# Design review: a minibinder for a Ramlibacter TlpA family reductase

A phenylalanine projects from a helix at the centre of this site, with a methionine and a tyrosine nearby and charged side chains around the rim. The target is a TlpA family protein disulfide reductase from Ramlibacter, and the sequence may cover just one domain of it.

Target sequence: MALPARAQSRLEHLPPGTKLPAIQALDFDGKSTPVPLAGKPTVVNFWATWCVPCRTEMPLLQQMAEFYSDKLVLQAVNFKERAVAVQRHVRNSNWTVPVLLDPMGAGAQAWGVKVFPTTIGFDAQGVARWRLVGEYDWTTAEAGKLVEGLWR

Starting binder, 68 residues: RRRAGRRSRSSRILRRIFENRLREYREREGLSLAEAIEALRDAASPARFEAQLREMGPELAEALRREQ

Predicted complex (target, then binder):
């Protein structure tokens, strides 16, 4: 049996009006932040420092979010790691994306996130529009169409 | 010293995003080059749009002239 060479991600368009449970994540100072943000299209990414495909995609995801920074917010939610270790990793990687913490994994559990990376797109009304499991090339035309769909 | 190299990678990524969106507007949505650039101006943050115009300006201006 031959496997596809590049079949590393799966995109699921969610039913219209899908609402996920409200979750909170912590910034590095321990302040609670809603995920997704109210009133703004939000791309939420679940990741971990040990996840190689997470690290591979983050520079692309960051630049995509900066390209659209007047239209959307990116929230990069770390799965079950301690603030000090995550902060060191972010500093050493020179990431500028807003990183939040899910130290007990409750946010991931509430949304059924079991594979990393997982990225979920929300519109400004908090409707979850799509879920993307696995490493993704955020520079593609298809990525742009997917992301622009959150406010068009 | 390789600080410039890191910014070069970020610049290459942003350029690729810009080019792929421009191509998508042109090829899939049927926009003229001028229309596609305006669609990009609307979608992208102003800072990212202006940065890409500065980097691609001569090439883009030439392409616009050829299309006219």
């Amino acid at each position: 049996m031959a496997l596809p060479a590049r079949a590393q991600s799966r995109l699921e368009h969610l039913p219209p009006g899908t609402k996920l449970p409200a979750i909170q994540a912590l910034d590095f100072d321990g302040k609670s932040t809603p995920v997704p943000l109210a009133g703004k299209p939000t791309v939420v990414n679940f990741w971990a420092t040990w996840c190689v495909p997470c690290r591979t995609e983050m520079p692309l995801l960051q630049q995509m979010a900066e390209f659209y920074s007047d239209k959307l917010v990116l929230q990069a939610v770390n799965f079950k790691e301690r603030a000090v270790a995550v902060q060191r990793h972010v500093r050493n990687s020179n990431w500028t994306v807003p990183v939040l913490l899910d130290p007990m994994g409750a946010g991931a559990q509430a949304w059924g996130v079991k594979v990393f990376p997982t990225t979920i797109g929300f519109d400004a009304q908090g409707v979850a529009r799509w879920r993307l499991v696995g490493e993704y090339d955020w520079t593609t035309a298809e990525a742009g169409k997917l992301v622009e769909g959150l406010w068009r | 010293r390789r600080r410039a190299g890191r910014r070069s990678r970020s610049s290459r990524i942003l350029r690729r995003i810009f080019e792929n969106r421009l191509r998508e507007y042109r090829e899939r949505e049927g926009l003229s080059l001028a229309e596609a650039i305006e669609a990009l101006r609307d979608a992208a943050s102003p800072a990212r749009f202006e940065a890409q115009l500065r980097e691609m300006g001569p090439e883009l201006a030439e392409a616009l002239r050829r299309e006219q």

That phenylalanine is target F67. The binder surrounds it with L14, I17 and F18 from helix 1, L40 from helix 2, A44 from a loop and R48 from helix 3. All structures and outcomes here come from computation, and none is measured in an experiment. Each trial is built on the reference, meaning the best design so far, and is judged against it.

## 1. I17Y + R48K

Binder I17 rests against target Q63, M64, F67 and T139, while binder R48 touches target F67 and forms a salt bridge with E66. Given these changes, predicted binding drops sharply.

K48 keeps the arginine's contacts. Y17 reaches target W138 and hydrogen-bonds to Y68 but leaves Q63, and binder I13 and N20 lose some packing. The larger ring may displace helix 1, though neither change is isolated. The starting design remains the reference.

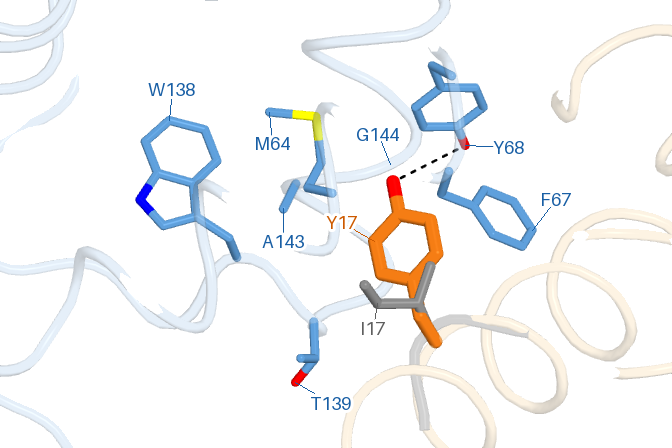
I17Y is shown with the old side chain in gray, the new one in orange, and target residues including M64, F67, Y68 and W138 in blue. These views use one predicted model apiece and draw its polar contacts as dashes; the text follows the consensus of the predictions, so the two can differ.

## 2. R21T + P46Y

In helix 1, binder R21 pairs with target E148, lies against G144 and hydrogen-bonds to the A141 backbone. Binder P46, in helix 3, grazes target D70. I'd call this pair a heavy loser for predicted binding.

The variant cannot be placed reliably on the target. Threonine is probably too short to replace the arginine's polar links, but losing the proline could also matter.

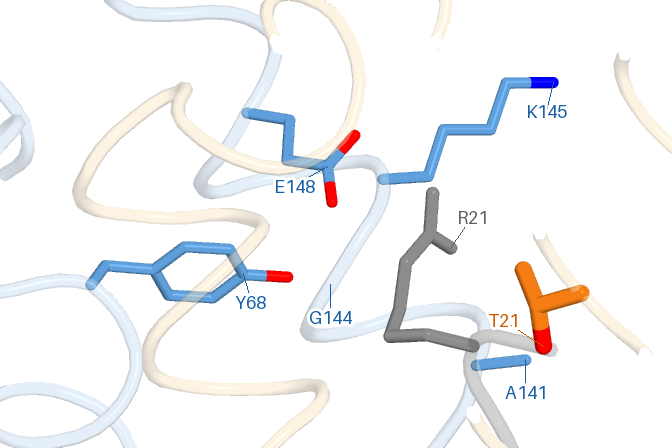
R21T is overlaid on the earlier design's pose, near target Y68, A141, G144 and E148.

## 3. R28E + E29R

These changes swap neighbouring charges in helix 1, where binder R28 has no consistent target contact and binder E29 forms a salt bridge with target R152. Honestly, the mutant looks like an improvement in predicted binding, and it becomes the reference.

E28 now pairs with target K145, while R29 sits near the like charge of target R152. Binder R21 gains a hydrogen bond to target Y68, and binder E24 gains contact with target K145, although binder N20 leaves target A141. The new interactions plausibly outweigh the repulsion, and the credit belongs to the pair.

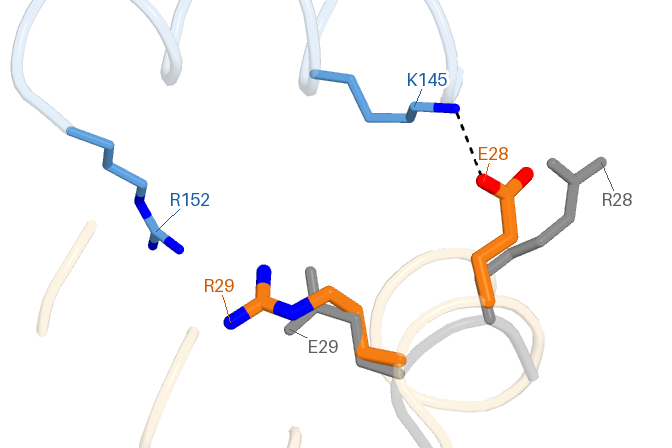
R28E + E29R is shown with target K145 and R152.

## 4. F18L + A44L

Binder F18 and A44 both lie against target F67. Carrying two leucines there, the binder is about unchanged in predicted binding, so the reference stands.

Both leucines touch target F67, as does binder Q52, and L44 also reaches target Y68. However, the backbone hydrogen bond between binder S45 and target F67 disappears, along with the bond from binder S10 to target Q63. Added packing may simply offset the lost polar contacts.

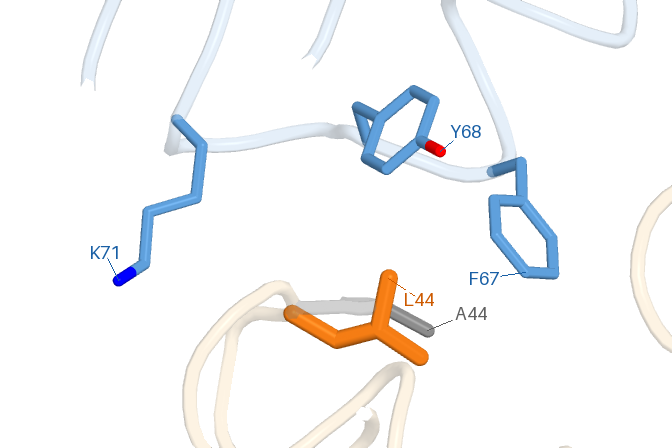
A44L is shown beside target F67, Y68 and K71.

## 5. E24Q + P46F

Binder E24, in helix 1, touches target A141 and K145, and binder P46 skims target D70. With both replaced, computed binding falls steeply.

Q24 keeps the same neighbours, and F46 finds no lasting partner. Removing a negative charge beside a lysine may cost attraction, and removing the proline may loosen the start of helix 3. This trial cannot separate the two.

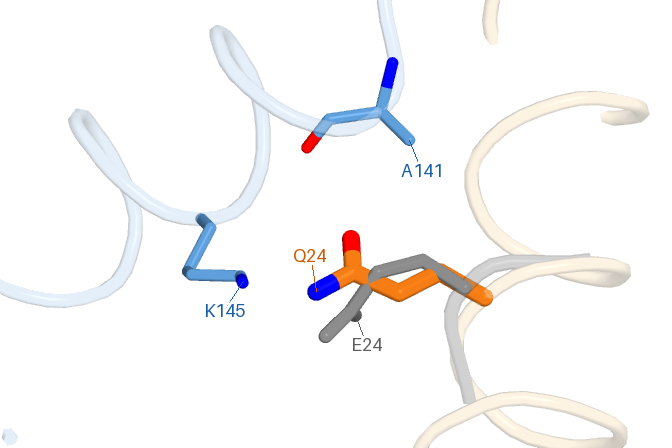
E24Q is shown with target A141 and K145.

## 6. I17Q + R21Y

Binder I17 sits against the patch around target M64 and F67, while binder R21 links target Y68, A141 and E148. On the predictions, I'd call this combination a major loser for binding.

No trustworthy pose emerges. A polar amide on a greasy patch and the loss of a salt bridge are both reasonable suspects.

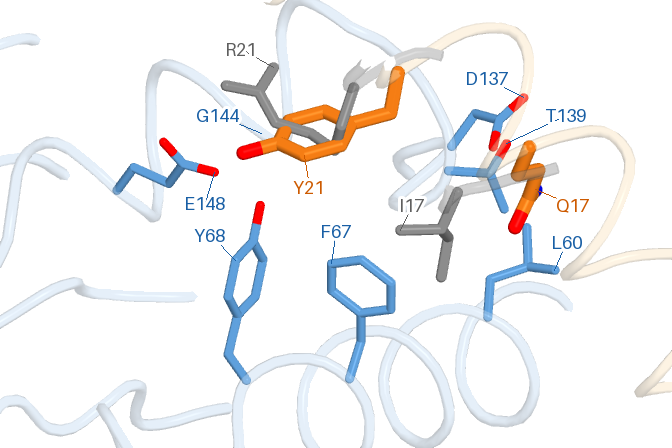
I17Q + R21Y is overlaid on the earlier design's pose, among target residues including F67, Y68, T139 and E148.

## 7. R16Y + N20Y

From helix 1, binder R16 hydrogen-bonds to target T139, and binder N20 bonds to that residue's backbone. The modelled mutant looks like a long step backward.

Y16 hardly reaches target T139, whereas Y20 spreads over target T139, T140 and A141. Both hydrogen bonds are gone, which suggests that aromatic contact is a poor substitute for polar partners along this target loop.

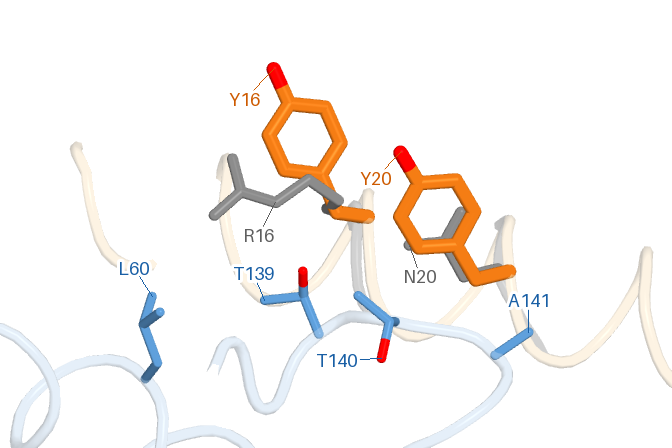
R16Y + N20Y is shown with target L60, T139, T140 and A141.

## 8. L14E + R48W

Binder L14 leans on target Q63 and F67, and binder R48 spans target E66 and F67. With these changes, the binder is expected to bind more weakly than the reference.

E14 leaves target F67 and brings a negative charge close to target E66. W48 touches target F67 but offers no salt bridge, and binder F18 loses that ring. Repulsion and poorer cover of the phenylalanine could both contribute.

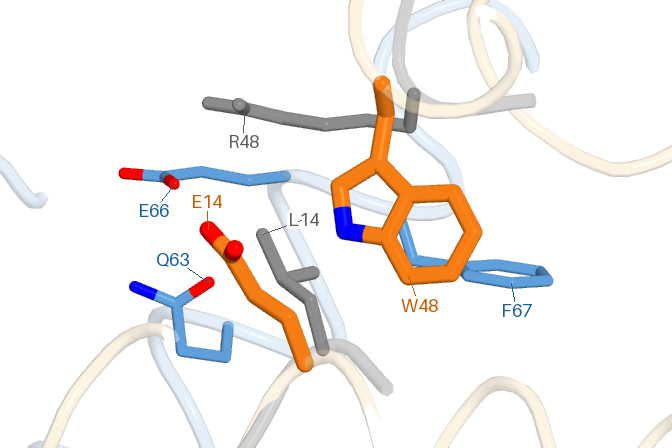
L14E + R48W is shown with target Q63, E66 and F67.

## 9. E24Q

This time binder E24, which lies against target A141 and K145, is changed alone. Predicted binding drops.

Q24 retains both contacts, so the likely cost is the lost charge attraction to target K145. The drop is smaller than in trial 5, which implies that P46F adds a penalty there.

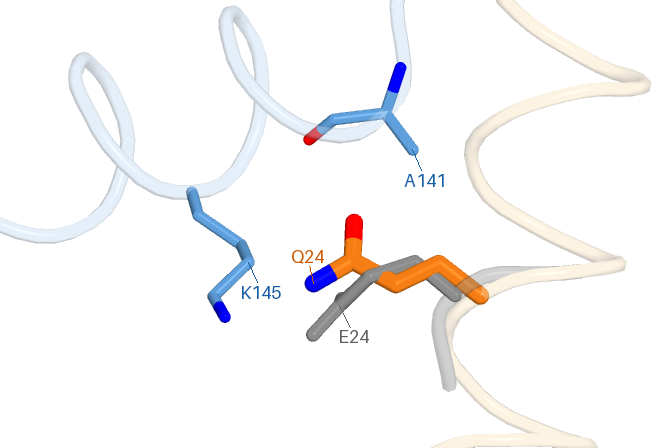
The single change E24Q is shown beside target A141 and K145.

## 10. R48I

Binder R48 lies along target E66 and F67 and forms a salt bridge with the glutamate. I'd call R48I a winner for predicted binding, and it joins R28E + E29R in the reference.

I48 still touches both target residues, although the salt bridge goes, as does the hydrogen bond from binder S10 to target Q63. A compact hydrophobic side chain may cover the ring with less loss of freedom than a flexible arginine, and exposed salt bridges are often worth little. The contacts alone do not explain the gain.

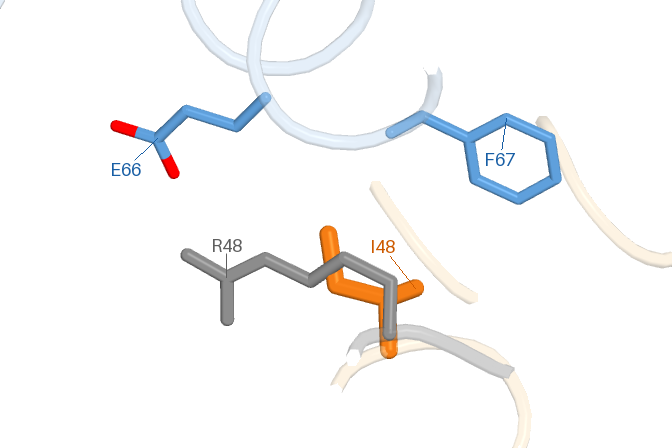
R48I is shown against target E66 and F67.

## 11. F18Y + D42N

Binder F18 touches target F67, and binder D42, in helix 2, holds target K71 through a backbone hydrogen bond and a salt bridge. Honestly, this mutant looks like a step backward in computed binding.

Y18 stays on the ring, and N42 keeps the backbone bond but loses the salt bridge. The missing charge is the visible explanation, though the added hydroxyl may also carry a cost.

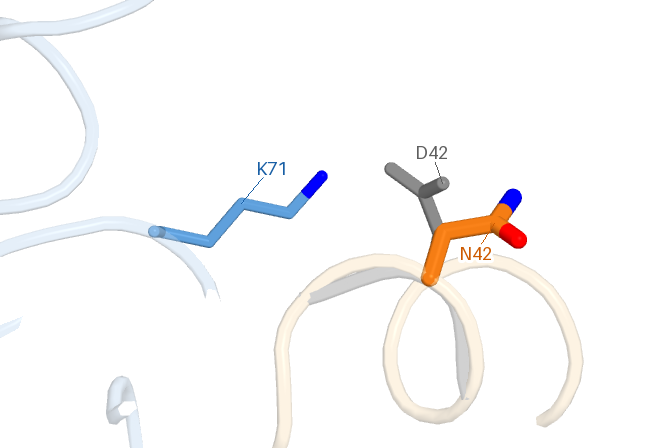
D42N is shown with target K71.

## 12. I17N

Binder I17 fits among target Q63, M64, F67 and T139. Carrying asparagine instead, the binder is severely impaired in predicted binding relative to the reference.

N17 no longer reaches target Q63 or M64, and binder I13 comes away from target P59. Together with the tyrosine and glutamine variants, this single change suggests that the position needs both the size and the hydrophobicity of isoleucine.

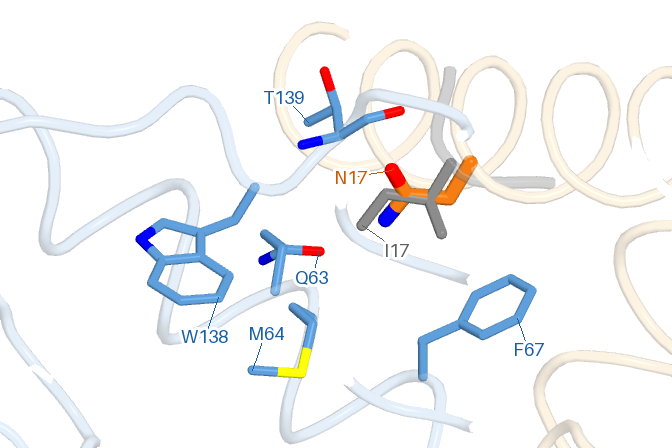
I17N is shown among target Q63, M64, F67, W138 and T139.

## 13. R6E + A44R

Binder R6, early in helix 1, has no stable target contact in the reference, while binder A44 sits against target F67. Given this pair, modelled binding drops a long way.

E6 only brushes target N94, and R44 still touches target F67. The contacts leave the loss unexplained, although a long, charged side chain may be awkward so close to the ring.

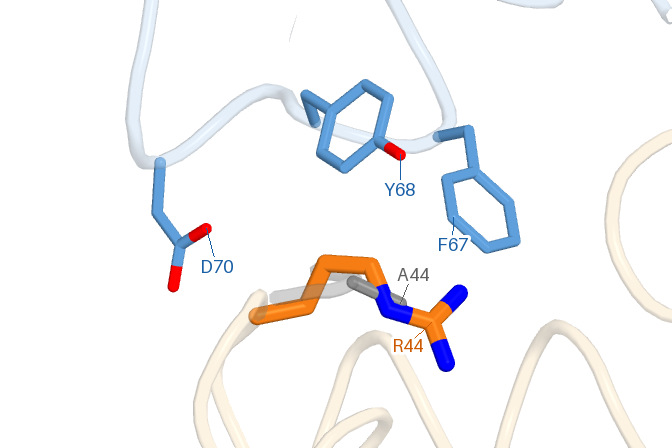
A44R is shown near target F67, Y68 and D70.

## 14. D42Y

Binder D42 engages target K71 with both its backbone and its carboxylate. I'd call D42Y a big loser for expected binding.

Y42 keeps only the backbone bond. Binder A43 also loses target Y68, and binder I48 loses target E66. Both replacements tried here remove the salt bridge, which points to a role for the charge, and tyrosine's bulk may disturb nearby packing as well.

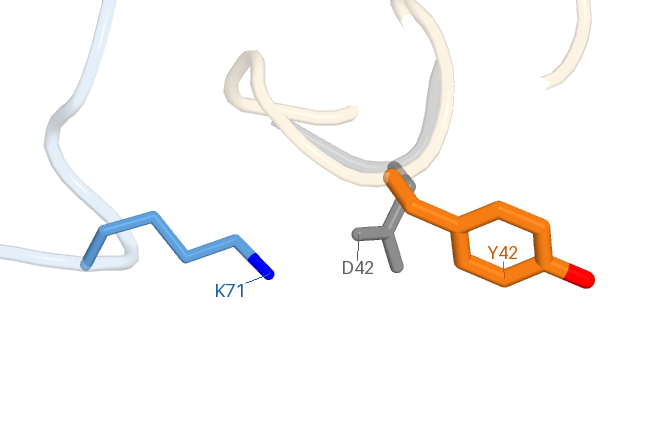
D42Y is shown beside target K71.

## 15. L40F + P46R

Binder L40 contacts target F67, and binder P46 lies at the edge of contact with target D70. In the prediction, this mutant looks like a serious setback.

Its position on the target is uncertain, so no new contacts can be read. A larger ring may crowd target F67, or the proline may be needed for local shape. Every variant lacking it fares much worse, but each carries a second change.

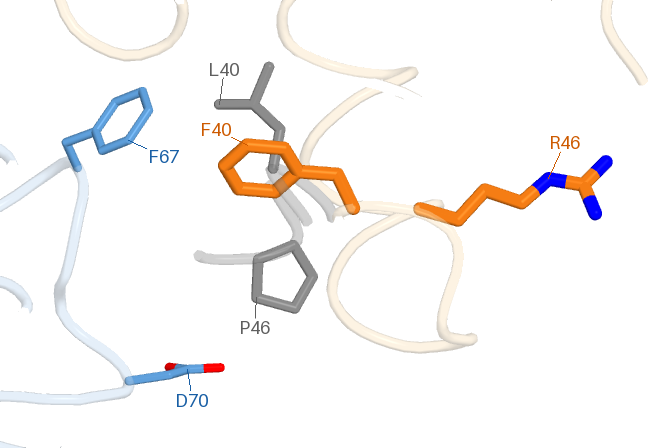
L40F + P46R is overlaid on the earlier design's pose, with target F67 and D70.

## 16. R21E + Y25D

Binder R21 and Y25, a turn apart in helix 1, both engage target E148, through a salt bridge and a hydrogen bond respectively. With acids at both positions, the binder is predicted to bind far more weakly than the reference.

Modelling yields no dependable complex. The two carboxylates would probably repel target E148, and glutamate cannot donate the arginine's hydrogen bonds.

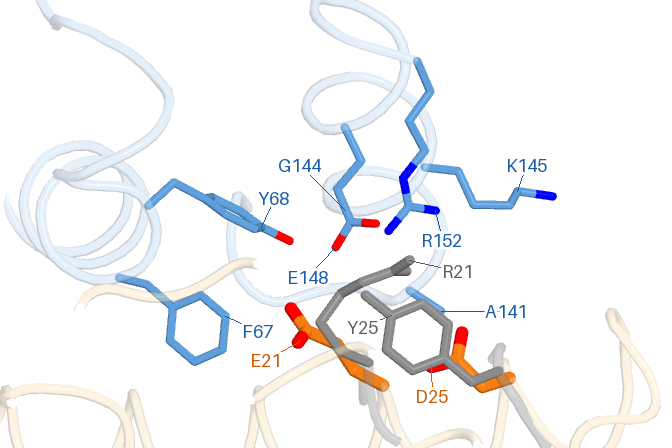
R21E + Y25D is overlaid on the earlier design's pose, near target Y68, A141, K145 and E148.

## 17. Y25W + A43Q

Binder Y25 hydrogen-bonds to target E148, and binder A43, in helix 2, rests on target Y68. With these changes, predicted binding falls sharply, and the reference stands.

Again there is no reliable pose. Both side chains grow, so crowding is plausible, as is a cost from losing the tyrosine hydroxyl. Neither change can be blamed alone.

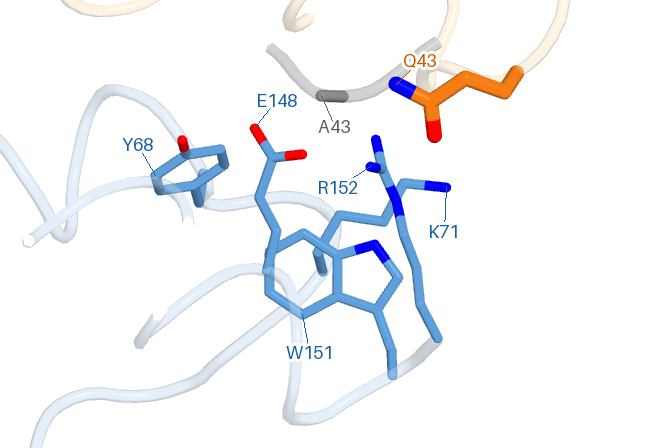
A43Q is overlaid on the earlier design's pose, near target Y68, K71, E148 and W151.

## The resulting design and what the target wants

The best design overall carries R28E + E29R + R48I. It is predicted to bind far better than the start, and its interface is modelled with confidence.

Final binder: RRRAGRRSRSSRILRRIFENRLREYREERGLSLAEAIEALRDAASPAIFEAQLREMGPELAEALRREQ

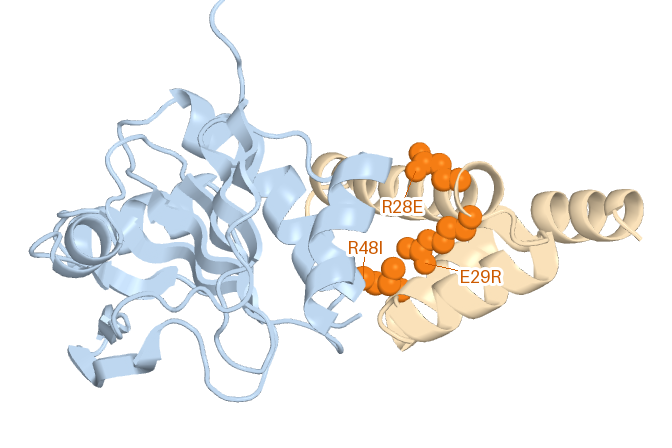
The whole final complex is shown with the target in pale blue, the binder in pale orange, and the side chains that differ from the start as orange spheres.

The predictions favor a close-fitting hydrophobic collar around target F67, formed by binder L14, I17, F18, L40, A44 and I48. Single changes support isoleucine over asparagine at binder position 17 and over arginine at 48. Leucines at binder positions 18 and 44 are tolerated together, without gain.

Around that collar, they favor matched polar partners: acids at binder positions 24 and 28 facing target K145, and an aspartate at binder position 42 facing target K71. They also favor keeping binder R21 and Y25 on target E148, and binder R16 and N20 beside target T139. Among these, only binder positions 24 and 42 are tested alone.

They argue against polar or oversized side chains at binder position 17, neutral ones at 24 or 42, and acids near target E66 or E148. More tentatively, since the evidence comes from paired changes, they favor keeping binder P46 and avoiding extra bulk at binder positions 40 and 43 or a charge at 44.